# Reshaping a nanobody against a urease accessory protein

Our target was a bacterial urease accessory protein.

Target sequence: MGGDNLSATFSPELADLTIYVIDVAEGEKIPRKGGPGITHSDLLVINKIDLAPYVGASLEVMEADTAKMRPVKPYVFTNLKEKVGLETIIDFIIDKGMLRR

Starting nanobody, numbered sequentially along its chain: QVQLVESGGGLVQPGGSLRLSCAASGFDFISYRMNWVRQPPGKGLEWVSGISAYSKTATYADSVEGRFTIIRDNDKKMVYLQMTSLKTEDTAVYYCARERLGFRPGNVDNLDVEGQGTQVTVSS

Modelled complex:
């Protein structure tokens, strides 16, 4: 199981946000294998999408698998090195973290 | 600057067909699910359809399912809505929208409507 947990706490009265980051280069099958980061994180980030053709990963398959594992929890496909999808993550953090203020 | 430019609306008879287009620019198109919403005369926004970025999984409001098809072209940064079997109640201004994270189908919350829309009028 690949991936990183990232948690943010904005104040004592704010809920913690768990952002789980996986790397497309680590394999197409990571979303379908599940695990707590895939199924229970507040946001799943599927990063380094530019590497998909070089490692033979299908973003179509990864998205379909992710949607099955996360029917109500959000996910985003990104290339954070090039800031693709970064705005979406920032907006999510602001929307979810700032509501407790 | 985020831009969403809708086109393809017009006047059609009941039972007719139209294809709406949405040209997107100024943002990372592939990072967003895309949606169509409409505003019937004198009413608020109503969600119509959405499509995911890569698997292109489409969802539809009950009122349009089986009659409308949402289509996405990532290379051209285009979203389309193929409408068939049009009814007078489909009369509305149609907008495409970027989906913010946390959107739930059937709800217009967390949709970013940016364009002028395109008018669809279904009338005898």
């Amino acid at each position: 199981m690949g991936g990183d947990n990232l948690s943010a706490t904005f104040s004592p009265e704010l809920a913690d946000l768990t952002i789980y980051v996986i790397d497309v280069a680590e394999g197409e099958k990571i979303p379908r294998k599940g695990g707590p980061g895939i199924t229970h994180s507040d946001l799943l980030v599927i990063n380094k999408i530019d590497l998909a053709p070089y490692v033979g990963a299908s973003l179509e398959v990864m998205e379909a698998d992710t949607a099955k594992m996360r029917p109500v929890k959000p996910y985003v496909f990104t290339n954070l090195k090039e800031k693709v999808g970064l705005e979406t993550i920032i907006d999510f953090i602001i929307d979810k973290g700032m509501l407790r203020r | 600057q985020v831009q969403l430019v809708e086109s393809g609306g017009g006047l059609v008879q009941p039972g007719g067909s139209l294809r709406l287009s949405c040209a997107a620019s100024g943002f990372d198109f592939i990072s967003y699910r895309m949606n169509w919403v409409r505003q019937p005369p004198g009413k608020g926004l109503e969600w119509v359809s959405g499509i995911s970025a890569y698997s292109k999984t489409a969802t539809y409001a009950d009122s349009v399912e089986g009659r409308f098809t949402i289509i996405r072209d990532n290379d051209k940064k285009m979203v389309y809505l193929q409408m068939t079997s049009l009814k007078t109640e489909d009369t509305a201004v149609y907008y495409c929208a970027r989906e913010r994270l946390g959107f739930r189908p059937g709800n217009v919350d967390n949709l970013d409507v940016e364009g002028q829309g395109t008018q669809v009028t279904v009338s005898s």

Every structure and outcome here was predicted by computation, and none was tested in the laboratory.

## 1. Positions 32 and 55

We began by changing the nanobody's tyrosine 32 to phenylalanine and serine 55 to aspartate. Predicted binding was far weaker. In the parent, our best design so far, Tyr32 hydrogen-bonded to the target's Thr88, while Ser55 nestled against its Glu60, Glu63 and Ala64 and hydrogen-bonded to Glu63. The mutant had no reliable pose, perhaps because it lost a hydroxyl at 32 and put negative charge beside two glutamates.

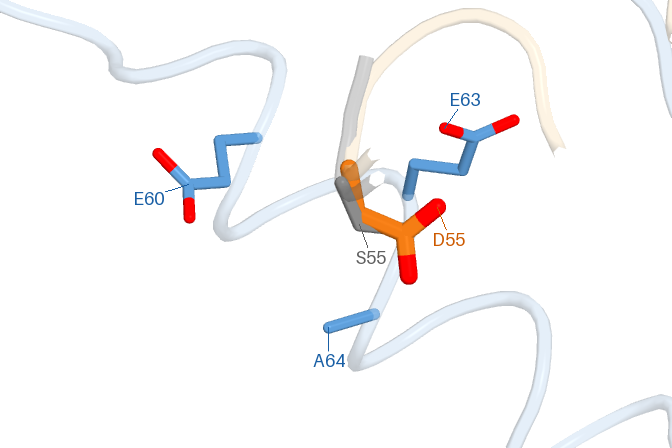
Serine 55 (gray) to aspartate (orange), overlaid on the parent's pose, with target Glu60, Glu63 and Ala64 (blue). Each close-up shows one of several predicted models, with close polar atoms joined by dashes; a bond that most other predictions lack is treated as absent in the text.

## 2. Positions 32 and 54

Next came tyrosine 32 to threonine and tyrosine 54 to arginine. This mutant was predicted to bind much worse. Tyr54 had rested against target Leu59, Glu63 and Phe77. Arginine might have suited the glutamate, but probably served the hydrophobic pair poorly, though no trustworthy pose showed this.

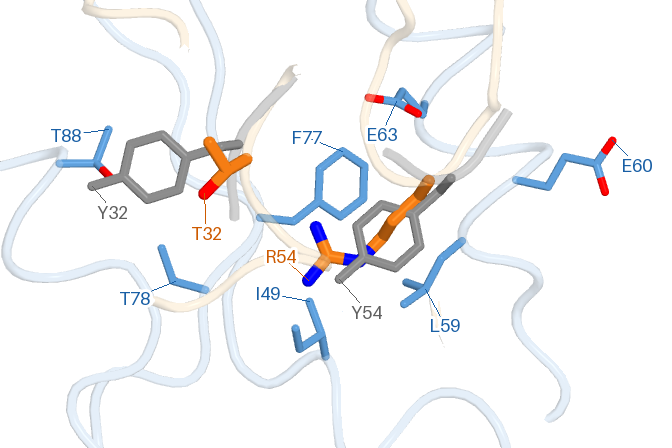
Tyrosine 54 to arginine and tyrosine 32 to threonine, overlaid on the parent's pose, with target Leu59, Phe77 and Thr88.

## 3. Positions 100 and 102

Changing arginine 100 to lysine and glycine 102 to isoleucine was predicted to weaken binding. Lysine kept the charge but lost the salt bridge to target Asp95, and position 102 merely traded a brush with target Pro74 for one with Lys96. The nanobody's Ser31 also lost its hydrogen bond to the backbone of target Gly85. Either loss could have mattered, as could stiffening the loop by removing glycine.

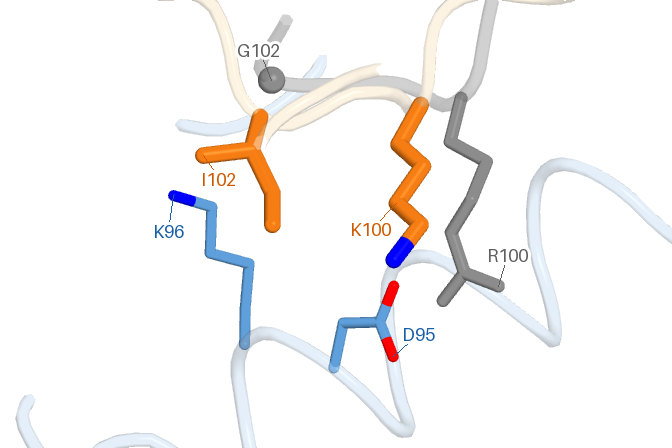
Glycine 102 to isoleucine and arginine 100 to lysine, with target Asp95 and Lys96.

## 4. Positions 52 and 55

With serine 52 to threonine and serine 55 to glycine, the modelled interaction got far weaker. Both serines had hydrogen-bonded to target Glu63, and the mutant could not be placed with confidence. Apparently even modest changes around this carboxylate could be costly.

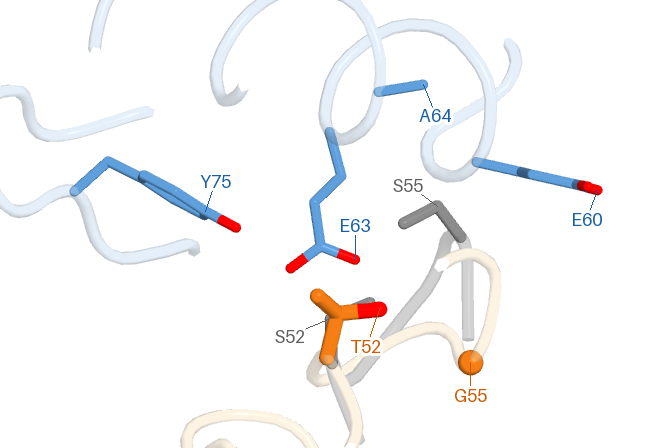
Serine 55 to glycine and serine 52 to threonine, overlaid on the parent's pose, with target Glu60, Glu63 and Tyr75.

## 5. Positions 31, 54, 101 and 102

This mutant combined serine 31 to methionine, tyrosine 54 to methionine, leucine 101 to glycine and glycine 102 to tyrosine. By the model, it was much less likely to bind. Leu101 had covered target Leu43, Pro74, Thr88 and Phe92, a largely hydrophobic patch that glycine had no side chain to fill. That was a plausible cause, but the Tyr54 ring was gone too, and the new pose was uncertain.

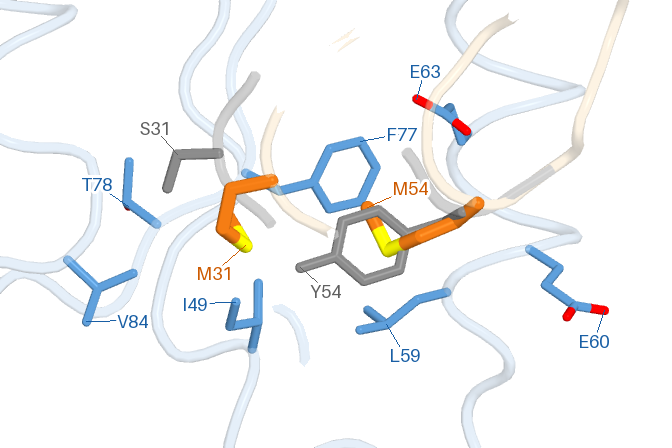
Tyrosine 54 and serine 31 to methionine, with target Leu59, Phe77 and Val84.

## 6. Positions 28, 55, 98 and 104

Here we had aspartate 28 to threonine, serine 55 to lysine, arginine 98 to glutamate and arginine 104 to tyrosine. Predicted binding was much weaker, with no dependable pose. The arginines had only grazed the target, whereas Asp28 had leaned on its Val84 and hydrogen-bonded to its Gly85 backbone. Lysine offered a complementary charge for the target glutamates near 55, but may have been too long for serine's place.

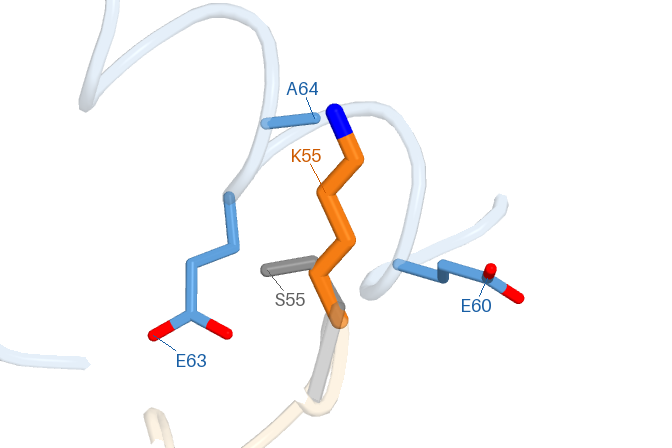
Serine 55 to lysine, overlaid on the parent's pose, with target Glu60, Glu63 and Ala64.

## 7. Positions 32, 54, 55 and 102

Together, tyrosine 32 to arginine, tyrosine 54 to phenylalanine, serine 55 to lysine and glycine 102 to threonine were predicted to weaken binding greatly. Phenylalanine preserved a ring at 54, but the hydroxyls that had bonded to target Thr88 and Glu63 were gone. No convincing complex emerged, and we could not separate the effects.

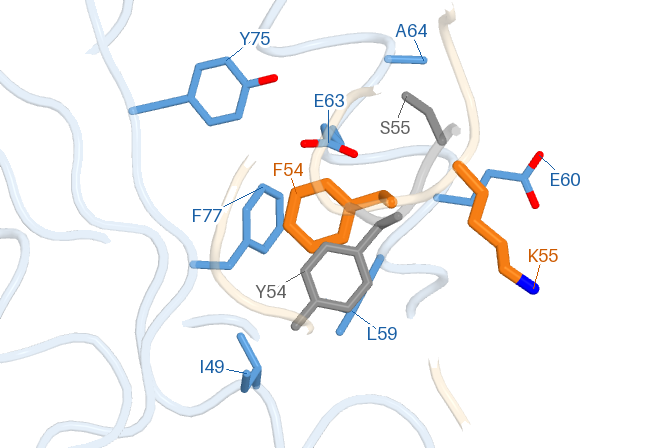
Tyrosine 54 to phenylalanine and serine 55 to lysine, overlaid on the parent's pose, with target Leu59, Glu63 and Phe77.

## 8. Positions 52 and 55

We then changed serine 52 to asparagine and serine 55 to aspartate. The mutant was predicted to bind far worse, and its placement was unreliable. Asparagine could in principle still donate a hydrogen bond to target Glu63, but aspartate would be expected to repel it.

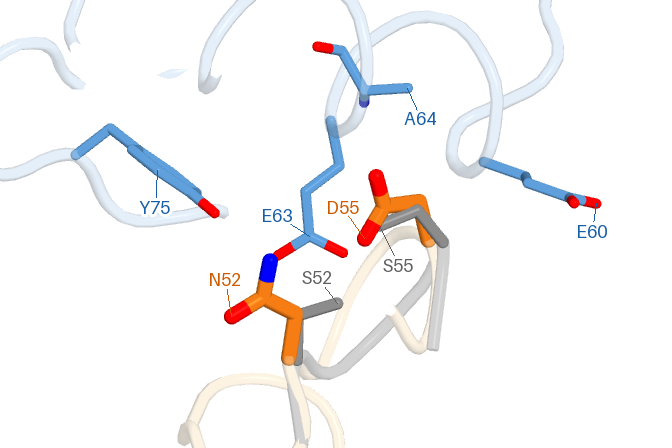
Serine 55 to aspartate and serine 52 to asparagine, overlaid on the parent's pose, with target Glu60, Glu63 and Tyr75.

## 9. Positions 30 and 100

With isoleucine 30 to leucine and arginine 100 to lysine, the modelled interaction got stronger, and this mutant became the parent. The contacts did not explain why: position 30 let go of target Val84, and position 100 again lost Asp95. Evidently the model did not require that salt bridge, which cast suspicion on Ile102 in the third mutant.

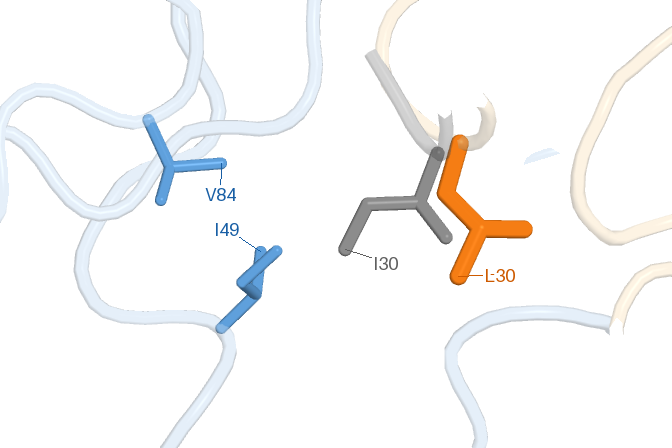
Isoleucine 30 to leucine, with target Ile49 and Val84.

## 10. Positions 28, 30, 31 and 53

The new parent received aspartate 28 to serine, leucine 30 back to isoleucine, serine 31 to isoleucine and alanine 53 to serine. Predicted binding was stronger, and all four changes were carried forward.

Where Ser31 had only skimmed the surface in the parent, Ile31 settled against target Phe77 and Val84. Burying those hydrophobic side chains was a plausible source of the gain, although this change was not isolated. Ser28 loosened its hold on Val84, Ile30 made no lasting contact, and position 53 kept its backbone hydrogen bond to target Glu63. The gain came even though Glu63 lost its bond to the nanobody's Ser52 and its packing with Tyr54.

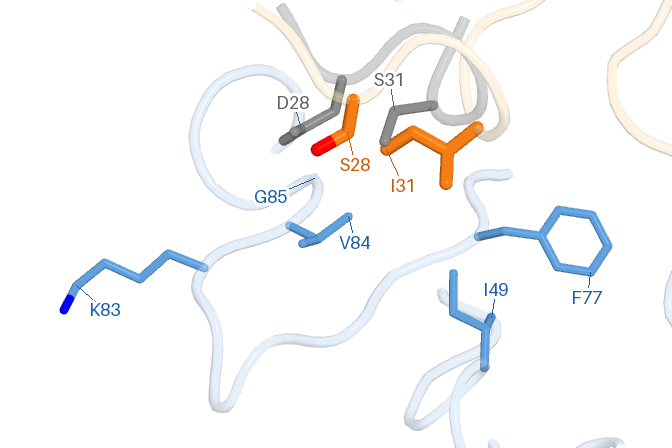
Serine 31 to isoleucine and aspartate 28 to serine, with target Phe77, Val84 and Gly85.

## 11. Positions 54 and 55

Changing tyrosine 54 to asparagine and serine 55 to threonine made binding far less likely, by the model, and left no credible pose. A short polar amide probably could not replace the ring against target Leu59 and Phe77. Threonine retained a hydroxyl, but its extra methyl may have crowded the target helix carrying Glu63.

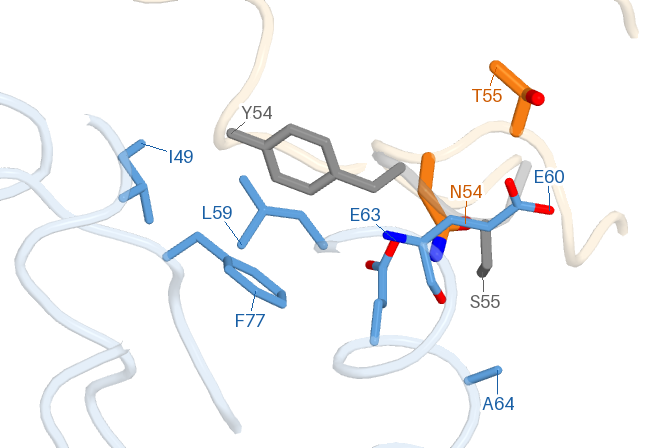
Tyrosine 54 to asparagine and serine 55 to threonine, overlaid on the parent's pose, with target Leu59, Glu63 and Phe77.

## 12. Positions 28, 32, 33 and 52

Next were serine 28 to isoleucine, tyrosine 32 to lysine, arginine 33 to valine and serine 52 to histidine. The modelled interaction got much weaker.

Yet new contacts appeared: Ile28 lay against target Val84, Lys32 hydrogen-bonded to target Thr88, and His52 engaged target Glu63 and Tyr75. Against that, Val33 lost arginine's packing on Tyr75 and its bond to that residue's backbone, Ser55 lost its side-chain bond to Glu63, and Leu101 left target Leu43 and Pro74 while meeting Asp95. The lost contacts seemingly mattered more than the new ones.

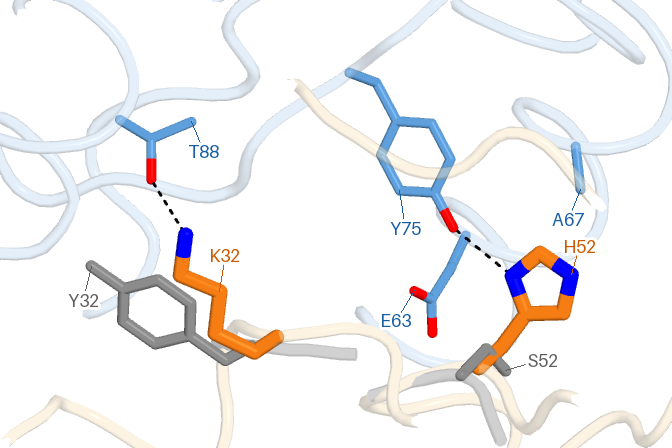
Serine 52 to histidine and tyrosine 32 to lysine, with target Glu63, Tyr75 and Thr88.

## 13. Positions 33, 53, 54 and 98

This mutant carried arginine 33 to tyrosine, serine 53 to arginine, tyrosine 54 to leucine and arginine 98 to tyrosine. It was predicted to bind far worse and found no well-defined position. Losing Arg33's grip on target Tyr75 may have hurt, as may adding bulk at 53 beside target Glu63 or removing the ring at 54.

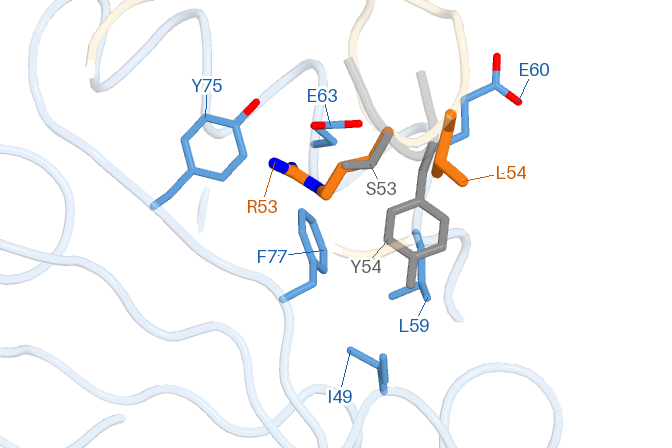
Tyrosine 54 to leucine and serine 53 to arginine, overlaid on the parent's pose, with target Leu59, Glu63 and Phe77.

## 14. Positions 33 and 55

After arginine 33 to tyrosine and serine 55 to tryptophan, predicted binding was far weaker. With the pose in doubt, we could only infer that tryptophan was too large for serine's spot against target Glu60, Glu63 and Ala64, or that tyrosine could not reproduce arginine's bond to the target's Tyr75 backbone.

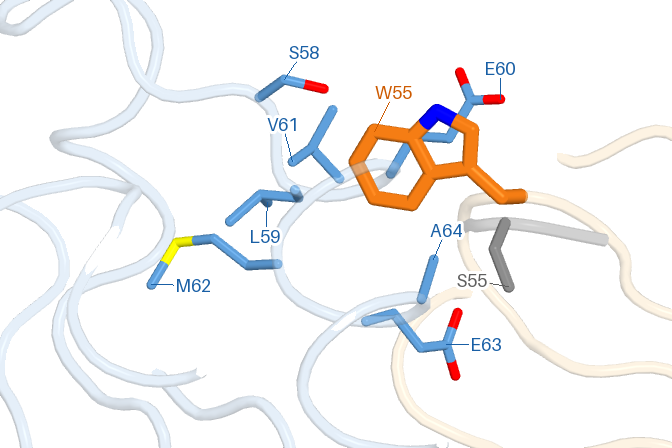
Serine 55 to tryptophan, overlaid on the parent's pose, with target Glu60, Glu63 and Ala64.

## 15. Positions 28, 31, 54 and 58

Serine 28 to threonine, isoleucine 31 to serine, tyrosine 54 to isoleucine and alanine 58 to lysine were together predicted to weaken binding sharply. Ile54 still met target Leu59 and Phe77, but lost the backbone hydrogen bond to Glu63. Ser31 made only glancing contacts, and Leu101 came away from target Val76. Thr28's closer fit against target Val84 apparently could not compensate, and position 58 stayed out of the interface.

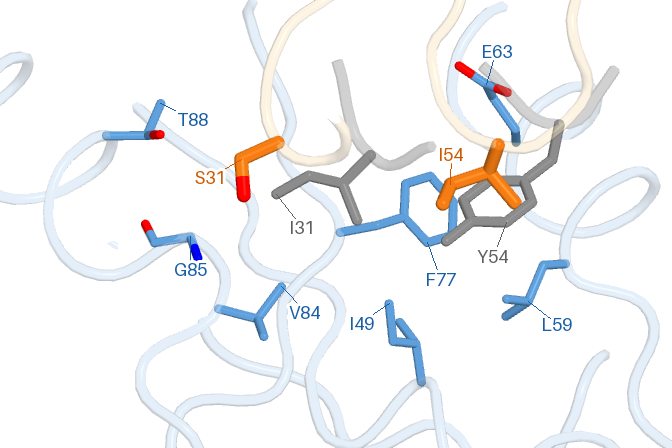
Tyrosine 54 to isoleucine and isoleucine 31 to serine, with target Leu59, Glu63, Phe77 and Val84.

## 16. Positions 31, 53, 101 and 107

Here the changes were isoleucine 31 to serine, serine 53 to alanine, leucine 101 to proline and asparagine 107 to aspartate. By the model, binding was much less likely. Pro101 kept target Pro74 and Phe92 but no longer reached Leu43, Val76 or Thr88. Ser31 traded hydrophobic packing for a hydrogen bond to the target's Phe77 backbone, and Ser55 lost its side-chain bond to target Glu63. Contacts at 53 were unchanged, and 107 remained unengaged. Ser28 gained packing and hydrogen bonds, but these seemed a poor exchange for the lost hydrophobic coverage.

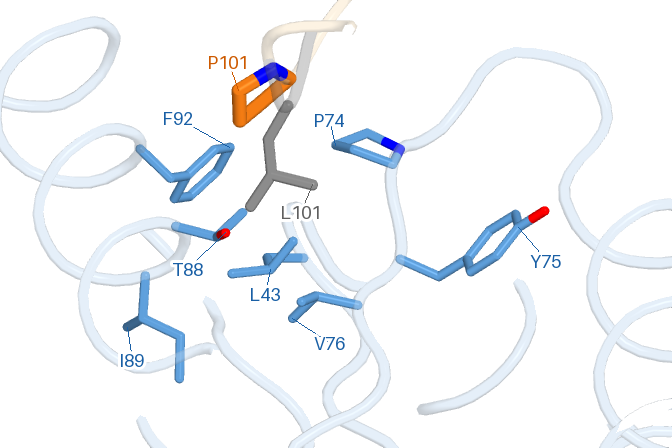
Leucine 101 to proline, with target Leu43, Pro74, Val76, Thr88 and Phe92.

## What the predictions favored

The best design was the tenth mutant, which was predicted to bind far better than the start, with a confidently modelled interface. Its net changes were aspartate 28 to serine, serine 31 to isoleucine, alanine 53 to serine and arginine 100 to lysine.

Final sequence: QVQLVESGGGLVQPGGSLRLSCAASGFSFIIYRMNWVRQPPGKGLEWVSGISSYSKTATYADSVEGRFTIIRDNDKKMVYLQMTSLKTEDTAVYYCAREKLGFRPGNVDNLDVEGQGTQVTVSS

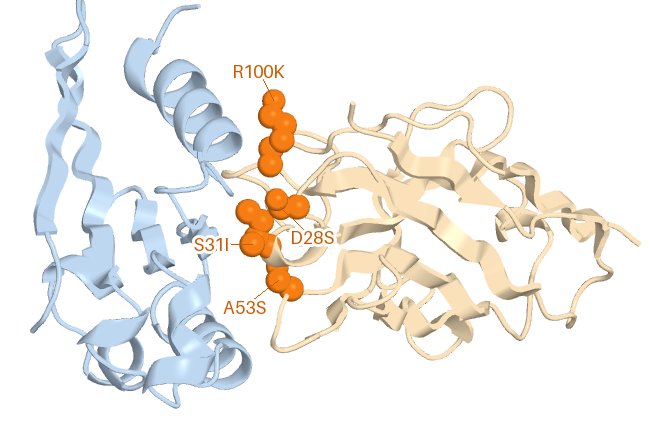
The final complex, with the target pale blue, the nanobody pale orange and side chains differing from the start as orange spheres.

So what did this target want? Changes always came in groups, so our answers were inferences. The predictions favored hydrophobic side chains at three places: isoleucine at 31 against target Phe77 and Val84, tyrosine at 54 against target Leu59 and Phe77, and leucine at 101 across target Leu43, Pro74, Val76, Thr88 and Phe92. Alongside them, Tyr32 covered target Thr88 and Arg33 held target Tyr75.

They also favored a close fit around target Glu63, with hydrogen bonds from the nanobody's backbone at 53 to 55 and from the small hydroxyl side chain of Ser55. A salt bridge at 100 was dispensable. The predictions argued against charge or bulk at 55, shrinking 31 or 101, and replacing Tyr32, Arg33 or Tyr54.